A helix-borne glutamine on the target, a corrinoid adenosyltransferase from Verrucomicrobiota, offered its amide to the backbone of a 114-residue nanobody. Every structure and binding change described here was computed, not measured at the bench.

Target sequence: MSIATKTGDDGTTALLFRKRVSKTHPRVMTYGRVDELSSALGLCRAFSQDEVTKAAILQIQQQLIHFMGELATDDEDQERYQEKYGKDAITMDMVDRFSDLVKEKEETVTFRGWTFAGETVADAFFDQARTTCRRAERGVVALKESGATIRPELIQYLNRLADLLWLWGREHA

Starting nanobody: DVQLQESGGGLVQAGGSLRLSCAASGSTFLFYAMGWWRQAPGKEREFVARIASGGRIDLADSVKGRFTISIDSAENTLALQMNRLKPEDTAVYYCFAKNGKDYWGQGTQVTVSS

Predicted starting complex, target first:
Amino acid sequence: MSIATKTGDDGTTALLFRKRVSKTHPRVMTYGRVDELSSALGLCRAFSQDEVTKAAILQIQQQLIHFMGELATDDEDQERYQEKYGKDAITMDMVDRFSDLVKEKEETVTFRGWTFAGETVADAFFDQARTTCRRAERGVVALKESGATIRPELIQYLNRLADLLWLWGREHA
Amino acid sequence: DVQLQESGGGLVQAGGSLRLSCAASGSTFLFYAMGWWRQAPGKEREFVARIASGGRIDLADSVKGRFTISIDSAENTLALQMNRLKPEDTAVYYCFAKNGKDYWGQGTQVTVSS
């Protein structure tokens, strides 16, 4: 099968469970923001020289696959998603692990007051990932406010990840 | 559930080298530190080496210059390269990882003969 399937040439795409929707459907737009975040994290991972941090970022990118799958599931299929994929879903334990990392970094990273990113290539990419993460979070919040079924774990995950990305940026400056 | 699995232990002559590996398996966990501890017969478990987020590497004084700790982030495996081994390095070596909780491997025996 060709990589070029042409199934989206009419401006539509599939949500999970084969539901065809516009490429501008709110869920499609929102998981596209998370996809952008994953790409930004890829730059962070490529330019970090810290192997522990690189391993953590790869695990986050893997978690974001399931994050996007949940966003790509329409309201009527949310129970079906949890039944089929729930073992891989975003959890509060993942949010708590981010909180643990934030706490550890707050104890070890020197704060120099207000600074601009860009002292290194890596710190610039981490700061860009932070802002992309906050934009994705706003997208998920807007989707929830429009009446979509959104678990609170998704918003908390992105909120906490943005804090971690800020600290990782300082550490790579 | 997270499991740590060590490999690479064995018997080696003094002055020789061994490379220990530790693989993490199970659900997705984010570690901010990984390392090695060891326990000789009749002694308490003692620190050997640690690699932490931020690129910080710590080594016990007794192994400085002889042991190197590293991580393969793509494979999520931890390694301990042990060179110029001495009989006093004989111990069970335990992999350790931390993410708000502590995780320990089962241990691998390293025996250094004279």

Residues are numbered sequentially, not by an antibody scheme. That glutamine, Q59, hydrogen-bonded to the binder's CDR1 at F29 and L30. CDR2 met the target's D50, V52, K105 and E171, the framework touched E51, and CDR3 lay against R97. Each step was compared with the parent sequence, the best design up to that point.

With T28L in CDR1, predicted association was strongly disfavored relative to the parent sequence. The threonine had only grazed the target's Q59 and M94, yet the leucine variant could not be placed reliably. A larger, nonpolar side chain may have suited this spot poorly.

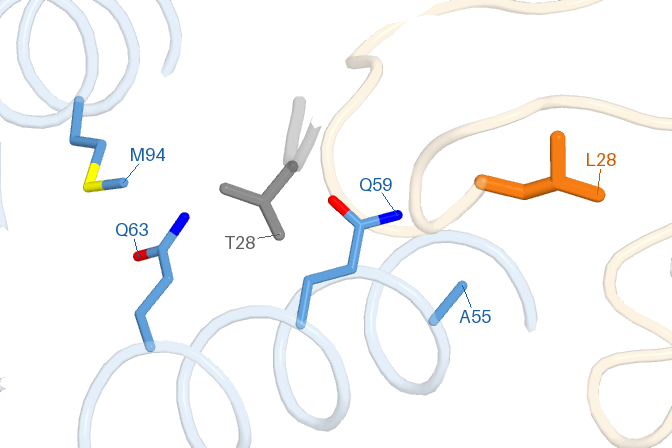
T28L laid onto the parent's pose near target A55, Q59, Q63 and M94, with the old side chain gray, the new one orange and target residues blue. Only one of the repeated predictions is pictured each time, with dashes for its possible hydrogen bonds; the text follows the consensus of the predictions, so the two can differ.

Carrying S27N in CDR1, the nanobody was probably a stronger binder than the parent sequence. Neither serine nor asparagine touched the target consistently, so the contacts did not explain the gain. S27N was carried forward.

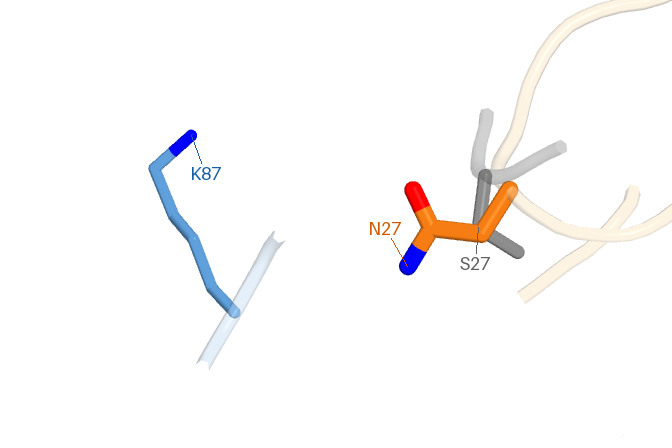
S27N with target K87.

The next step paired F29W with Y32M in CDR1, and predicted binding declined. W29 kept the backbone hydrogen bond to the target's Q59 and added packing on A55, while M32 stayed on L101 but traded E104 for K105. Other contacts came and went, including the loss of a salt bridge between binder R56 and target E104. Neither substitution could be blamed alone.

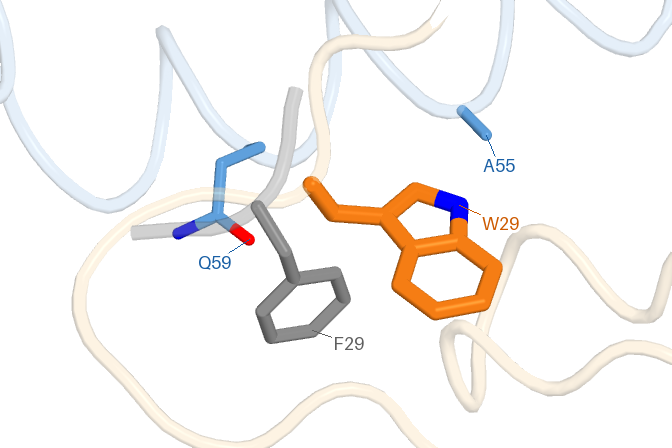
F29W with target A55 and Q59.

For the binder carrying L30Y in CDR1 and S53D in CDR2, modelled association was heavily disfavored. L30 had nestled against the target's A56, R97 and F98, while S53 had hydrogen-bonded to T53 and K105. No dependable pose emerged. Tyrosine may have crowded the leucine's site, or aspartate may have been repelled by the target's nearby D50 and E171.

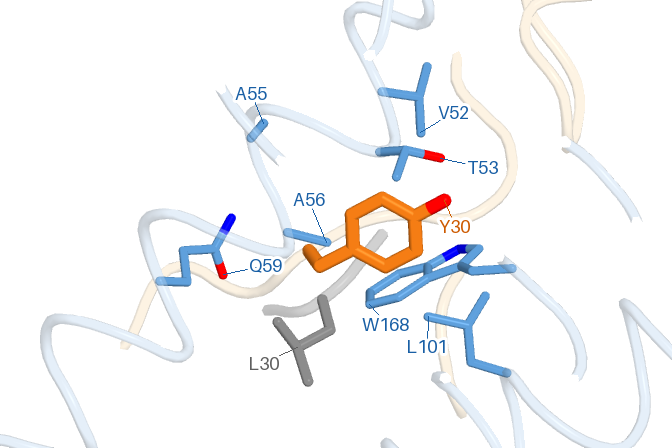
L30Y laid onto the parent's pose near target V52, A56, Q59, L101 and W168.

With T28N, the nanobody was probably a much weaker binder than the parent sequence. T28 had no stable target contact in this parent, so no broken interaction explained why the variant lacked a convincing pose.

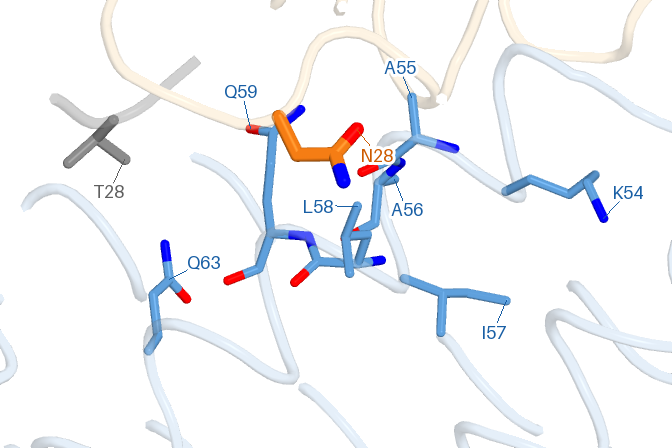
T28N laid onto the parent's pose near target A55, A56, Q59 and Q63.

S53I and R56Q were made together in CDR2, and predicted binding fell sharply. The pair removed both the hydroxyl that bonded to the target's T53 and K105 and the positive charge that paired with E104. The complex could not be modelled with confidence, and the two effects could not be separated.

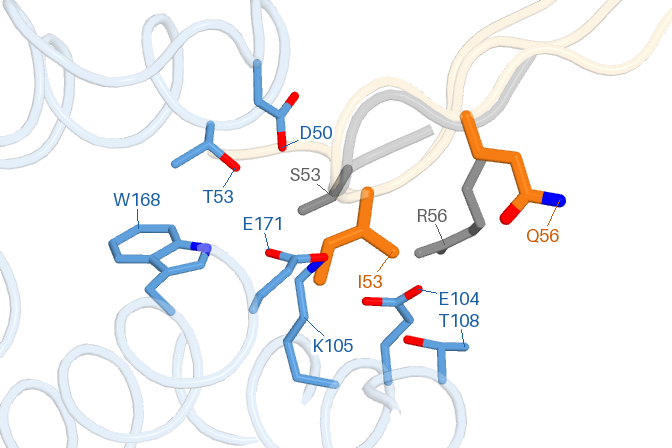
S53I and R56Q laid onto the parent's pose near target D50, T53, E104, K105 and E171.

With S53F alone, computed association was strongly disfavored, and no reliable pose was found. Serine had fitted against the target's V52 while hydrogen-bonding to its neighbors. A phenyl ring is far larger and cannot make those bonds, which suggested that the site needed something small and polar.

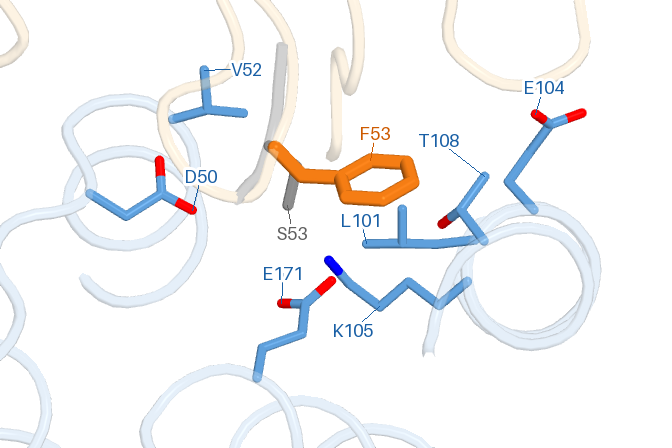
S53F with target D50, V52, L101, K105 and E171.

Carrying G54Y in CDR2, the nanobody was probably far weaker than the parent sequence. The glycine backbone had hydrogen-bonded to the target's D50 and E171, whereas the variant had no trustworthy placement. Glycine permits close approach and unusual backbone angles, and tyrosine may have prevented either.

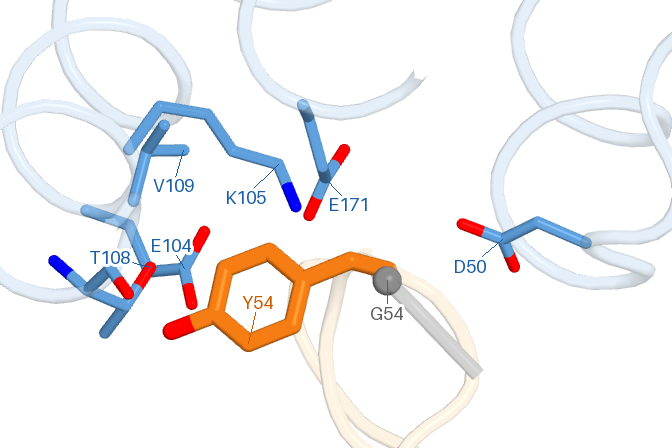
G54Y laid onto the parent's pose near target D50, E104, K105 and E171.

M34L in CDR1 was combined with A52S in CDR2, and predicted binding was essentially unchanged. L34 gained packing on the target's V52, while S52, like the alanine, only brushed D50 and V52. Binder T28 gained a backbone hydrogen bond to Q59, but the R56 salt bridge and the packing of binder S73 on K54 disappeared. Gains and losses may have cancelled, and the parent sequence was kept.

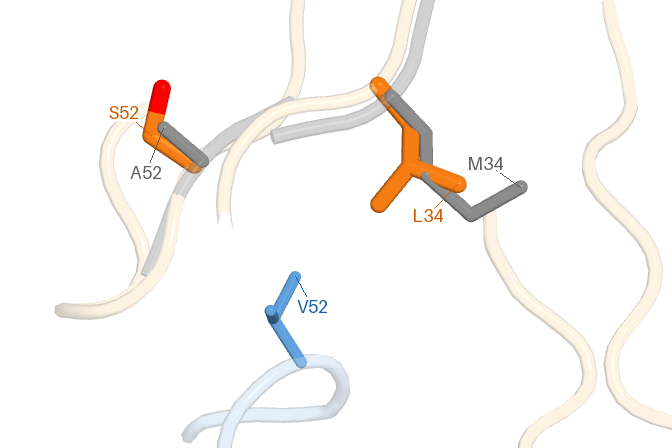
A52S and M34L with target V52.

For the binder carrying F29Y and L30F, predicted association was disfavored. F30 extended the leucine's packing to the target's L101, but Y29 lost the backbone hydrogen bond to Q59 and only skimmed Q59 and Q63. The R56 salt bridge was also lost. The extra nonpolar contact apparently did not compensate.

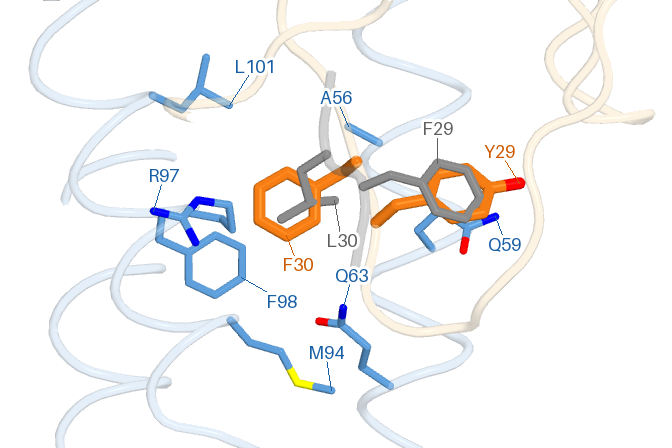
L30F and F29Y with target A56, Q59, Q63, R97, F98 and L101.

With F31V and Y32I in CDR1, the nanobody was probably a much weaker binder, and its pose was unresolved. F31 had scarcely reached the target's V52, but Y32 had rested on L101 and E104. Two shorter, β-branched residues may have removed that packing or reshaped the loop.

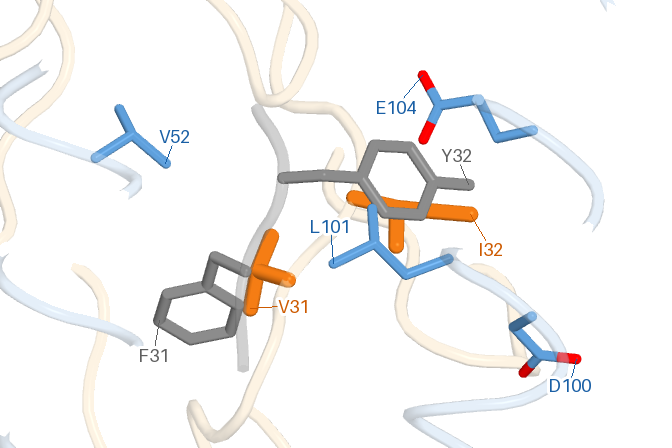
Y32I and F31V with target V52, D100, L101 and E104.

G100D was introduced in CDR3, and predicted binding declined. The glycine had lightly touched the target's own D100, so the substitution brought negative charges together. CDR1 gained hydrogen bonds to Q59 and R97, but binder N99 lost its hold on R97 and the R56 salt bridge broke. Repulsion plausibly displaced the loop.

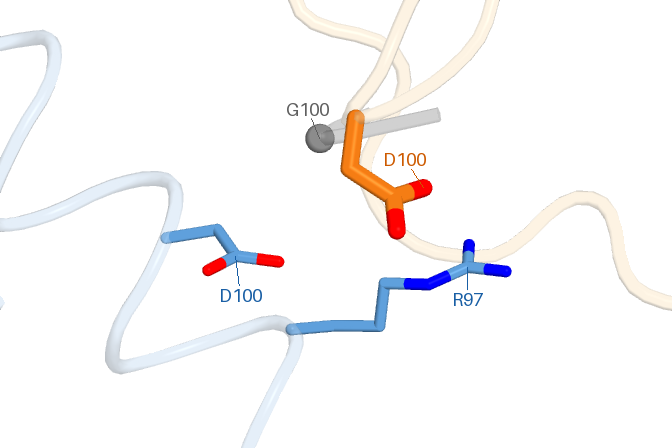
G100D with target R97 and D100.

With Y32H, modelled association was disfavored relative to the parent sequence. Histidine still lay on the target's L101 and E104, although its smaller, more polar ring may have covered them less well. The R56 salt bridge was lost too, but it had also vanished with M34L and A52S at no net cost, making it an uncertain explanation.

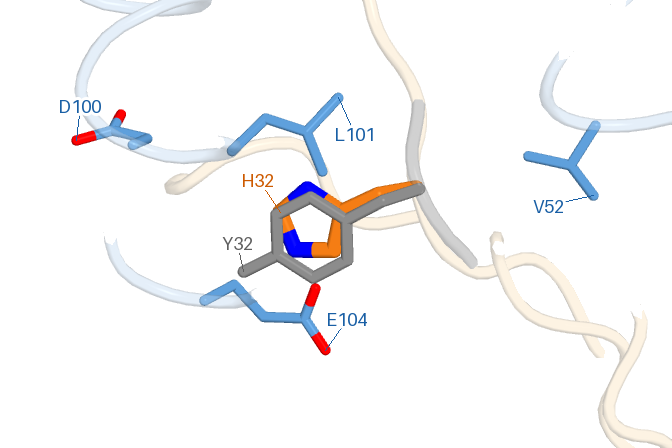
Y32H with target V52, D100, L101 and E104.

Carrying F29A and A52K, the nanobody was probably a far stronger binder than the parent sequence. A29 gave up the packing and backbone hydrogen bond to the target's Q59, and K52 remained marginal to D50 and V52. The gains appeared elsewhere: binder N27 made a backbone hydrogen bond to Q63 and packed on M94, and T28 hydrogen-bonded to D93, while L30 left R97. Removing the ring may have let CDR1 settle differently, and lysine may have complemented the acidic surface near D50, but neither was tested alone. Both were carried forward.

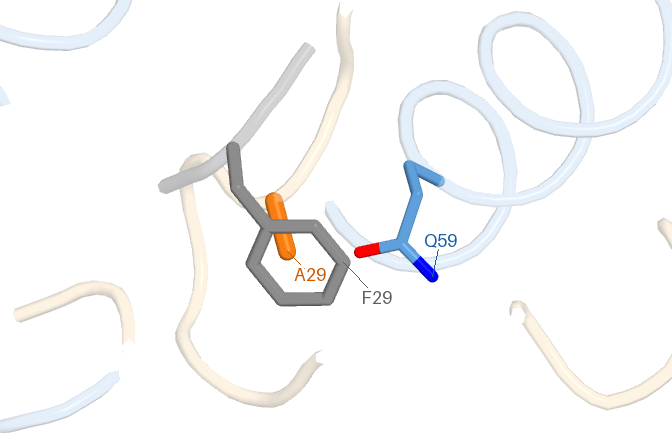
F29A with target Q59.

G26L was made in CDR1, and predicted binding dropped steeply. The glycine had made only glancing contact with the target's Q59, and the variant had no credible pose. The loop may have needed glycine's flexibility or small size.

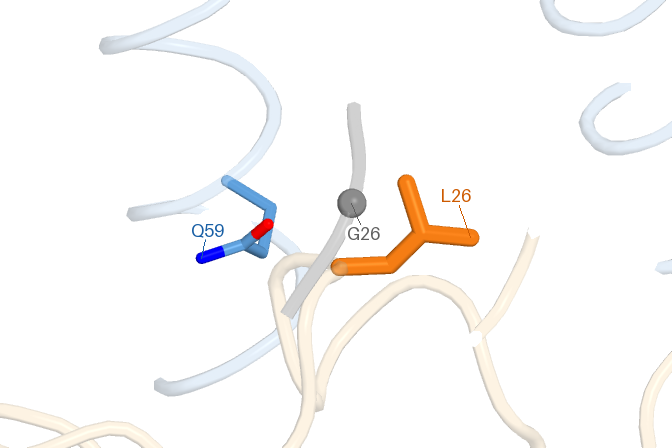
G26L laid onto the parent's pose near target Q59.

For the binder carrying T28N on this newer parent, predicted association was favored. T28 had hydrogen-bonded to the target's D93 and packed on D93, M94 and R97. Asparagine, whose amide both donates and accepts hydrogen bonds, bonded to D93 and Q63 while staying on M94, and binder A29 regained the backbone bond to Q59. The same substitution had fared very poorly before F29A and A52K, which suggested that it helped only once the loop lay within reach of these partners. T28N was carried forward.

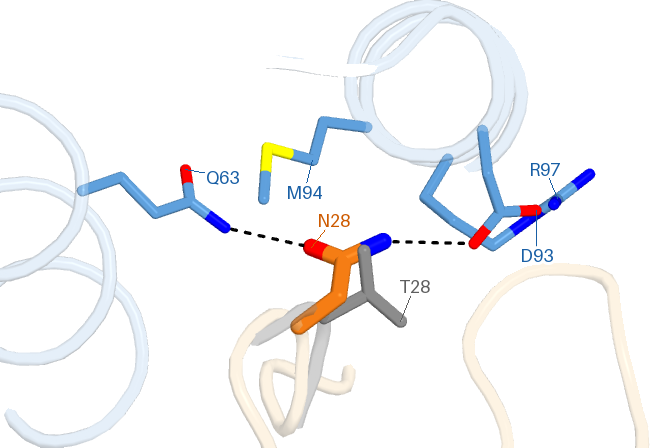
T28N with target Q63, D93, M94 and R97.

With G26L retested alongside N28, the nanobody was probably far weaker than the parent sequence. G26 had still hardly touched the target's Q59, and leucine again left the pose undetermined, consistent with a role for glycine in loop shape.

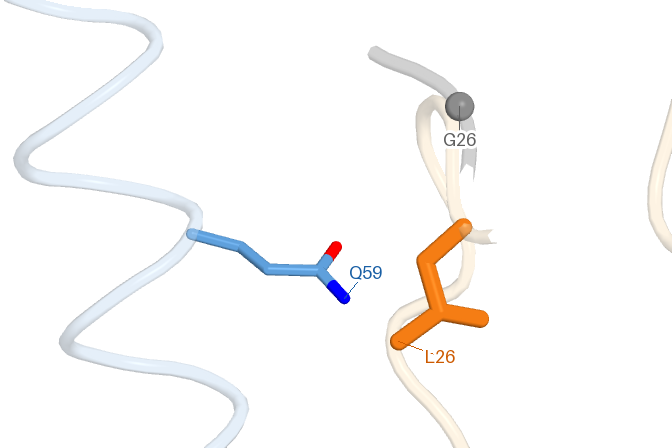
G26L with target Q59.

N99D was made in CDR3, and the predicted outcome was a large decline. Aspartate kept the packing on the target's R97 and replaced a backbone hydrogen bond to it with a salt bridge, while binder N28 also came to rest on R97. The attractive charge pair was evidently not enough. The lost backbone bond, or the target's nearby D93 and D100, may have outweighed it.

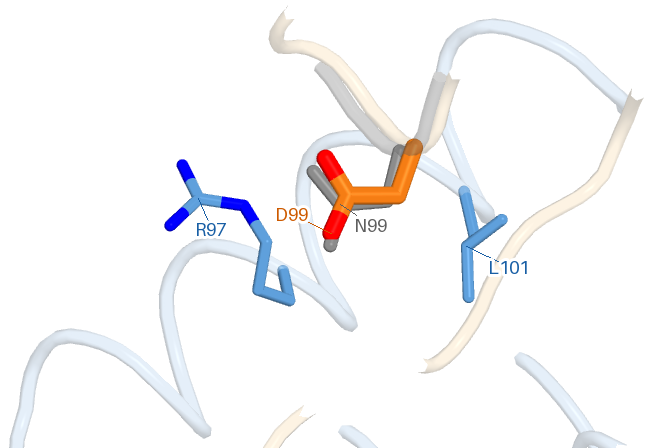
N99D with target R97 and L101.

The best design overall carried S27N, T28N, F29A and A52K. It had a confidently modelled interface and was predicted to bind far better than the starting nanobody.

Final nanobody: DVQLQESGGGLVQAGGSLRLSCAASGNNALFYAMGWWRQAPGKEREFVARIKSGGRIDLADSVKGRFTISIDSAENTLALQMNRLKPEDTAVYYCFAKNGKDYWGQGTQVTVSS

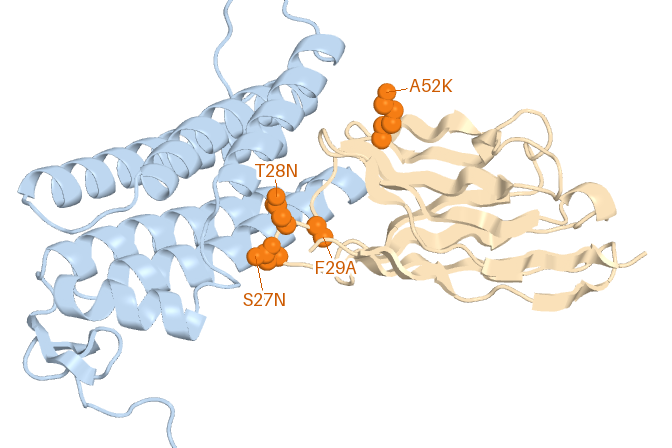
The final complex, with the target pale blue, the binder pale orange and side chains that differ from the start shown as orange spheres.

Taken together, the predictions favored a CDR1 that met the target's Q59, Q63, D93 and M94 with asparagines at binder positions 27 and 28 and a backbone bond from 29. The amide at 28 helped only after alanine at 29 and lysine at 52 had arrived as a pair. Leucine at 30 and tyrosine at 32 covered the nonpolar patch formed by target A56, F98 and L101. In CDR2, the models preferred a small hydroxyl at 53 for target T53 and K105, and glycine at 54 beside D50. Binder I71 and S73 supported the interface at target E51, while neutral N99 held R97 and binder K101 paired with D93. The predictions argued against bulk at binder positions 26, 53 and 54, leucine at 28, the substitution sets that enlarged the ring at 29 or replaced tyrosine at 32, and negative charge at 99 or 100.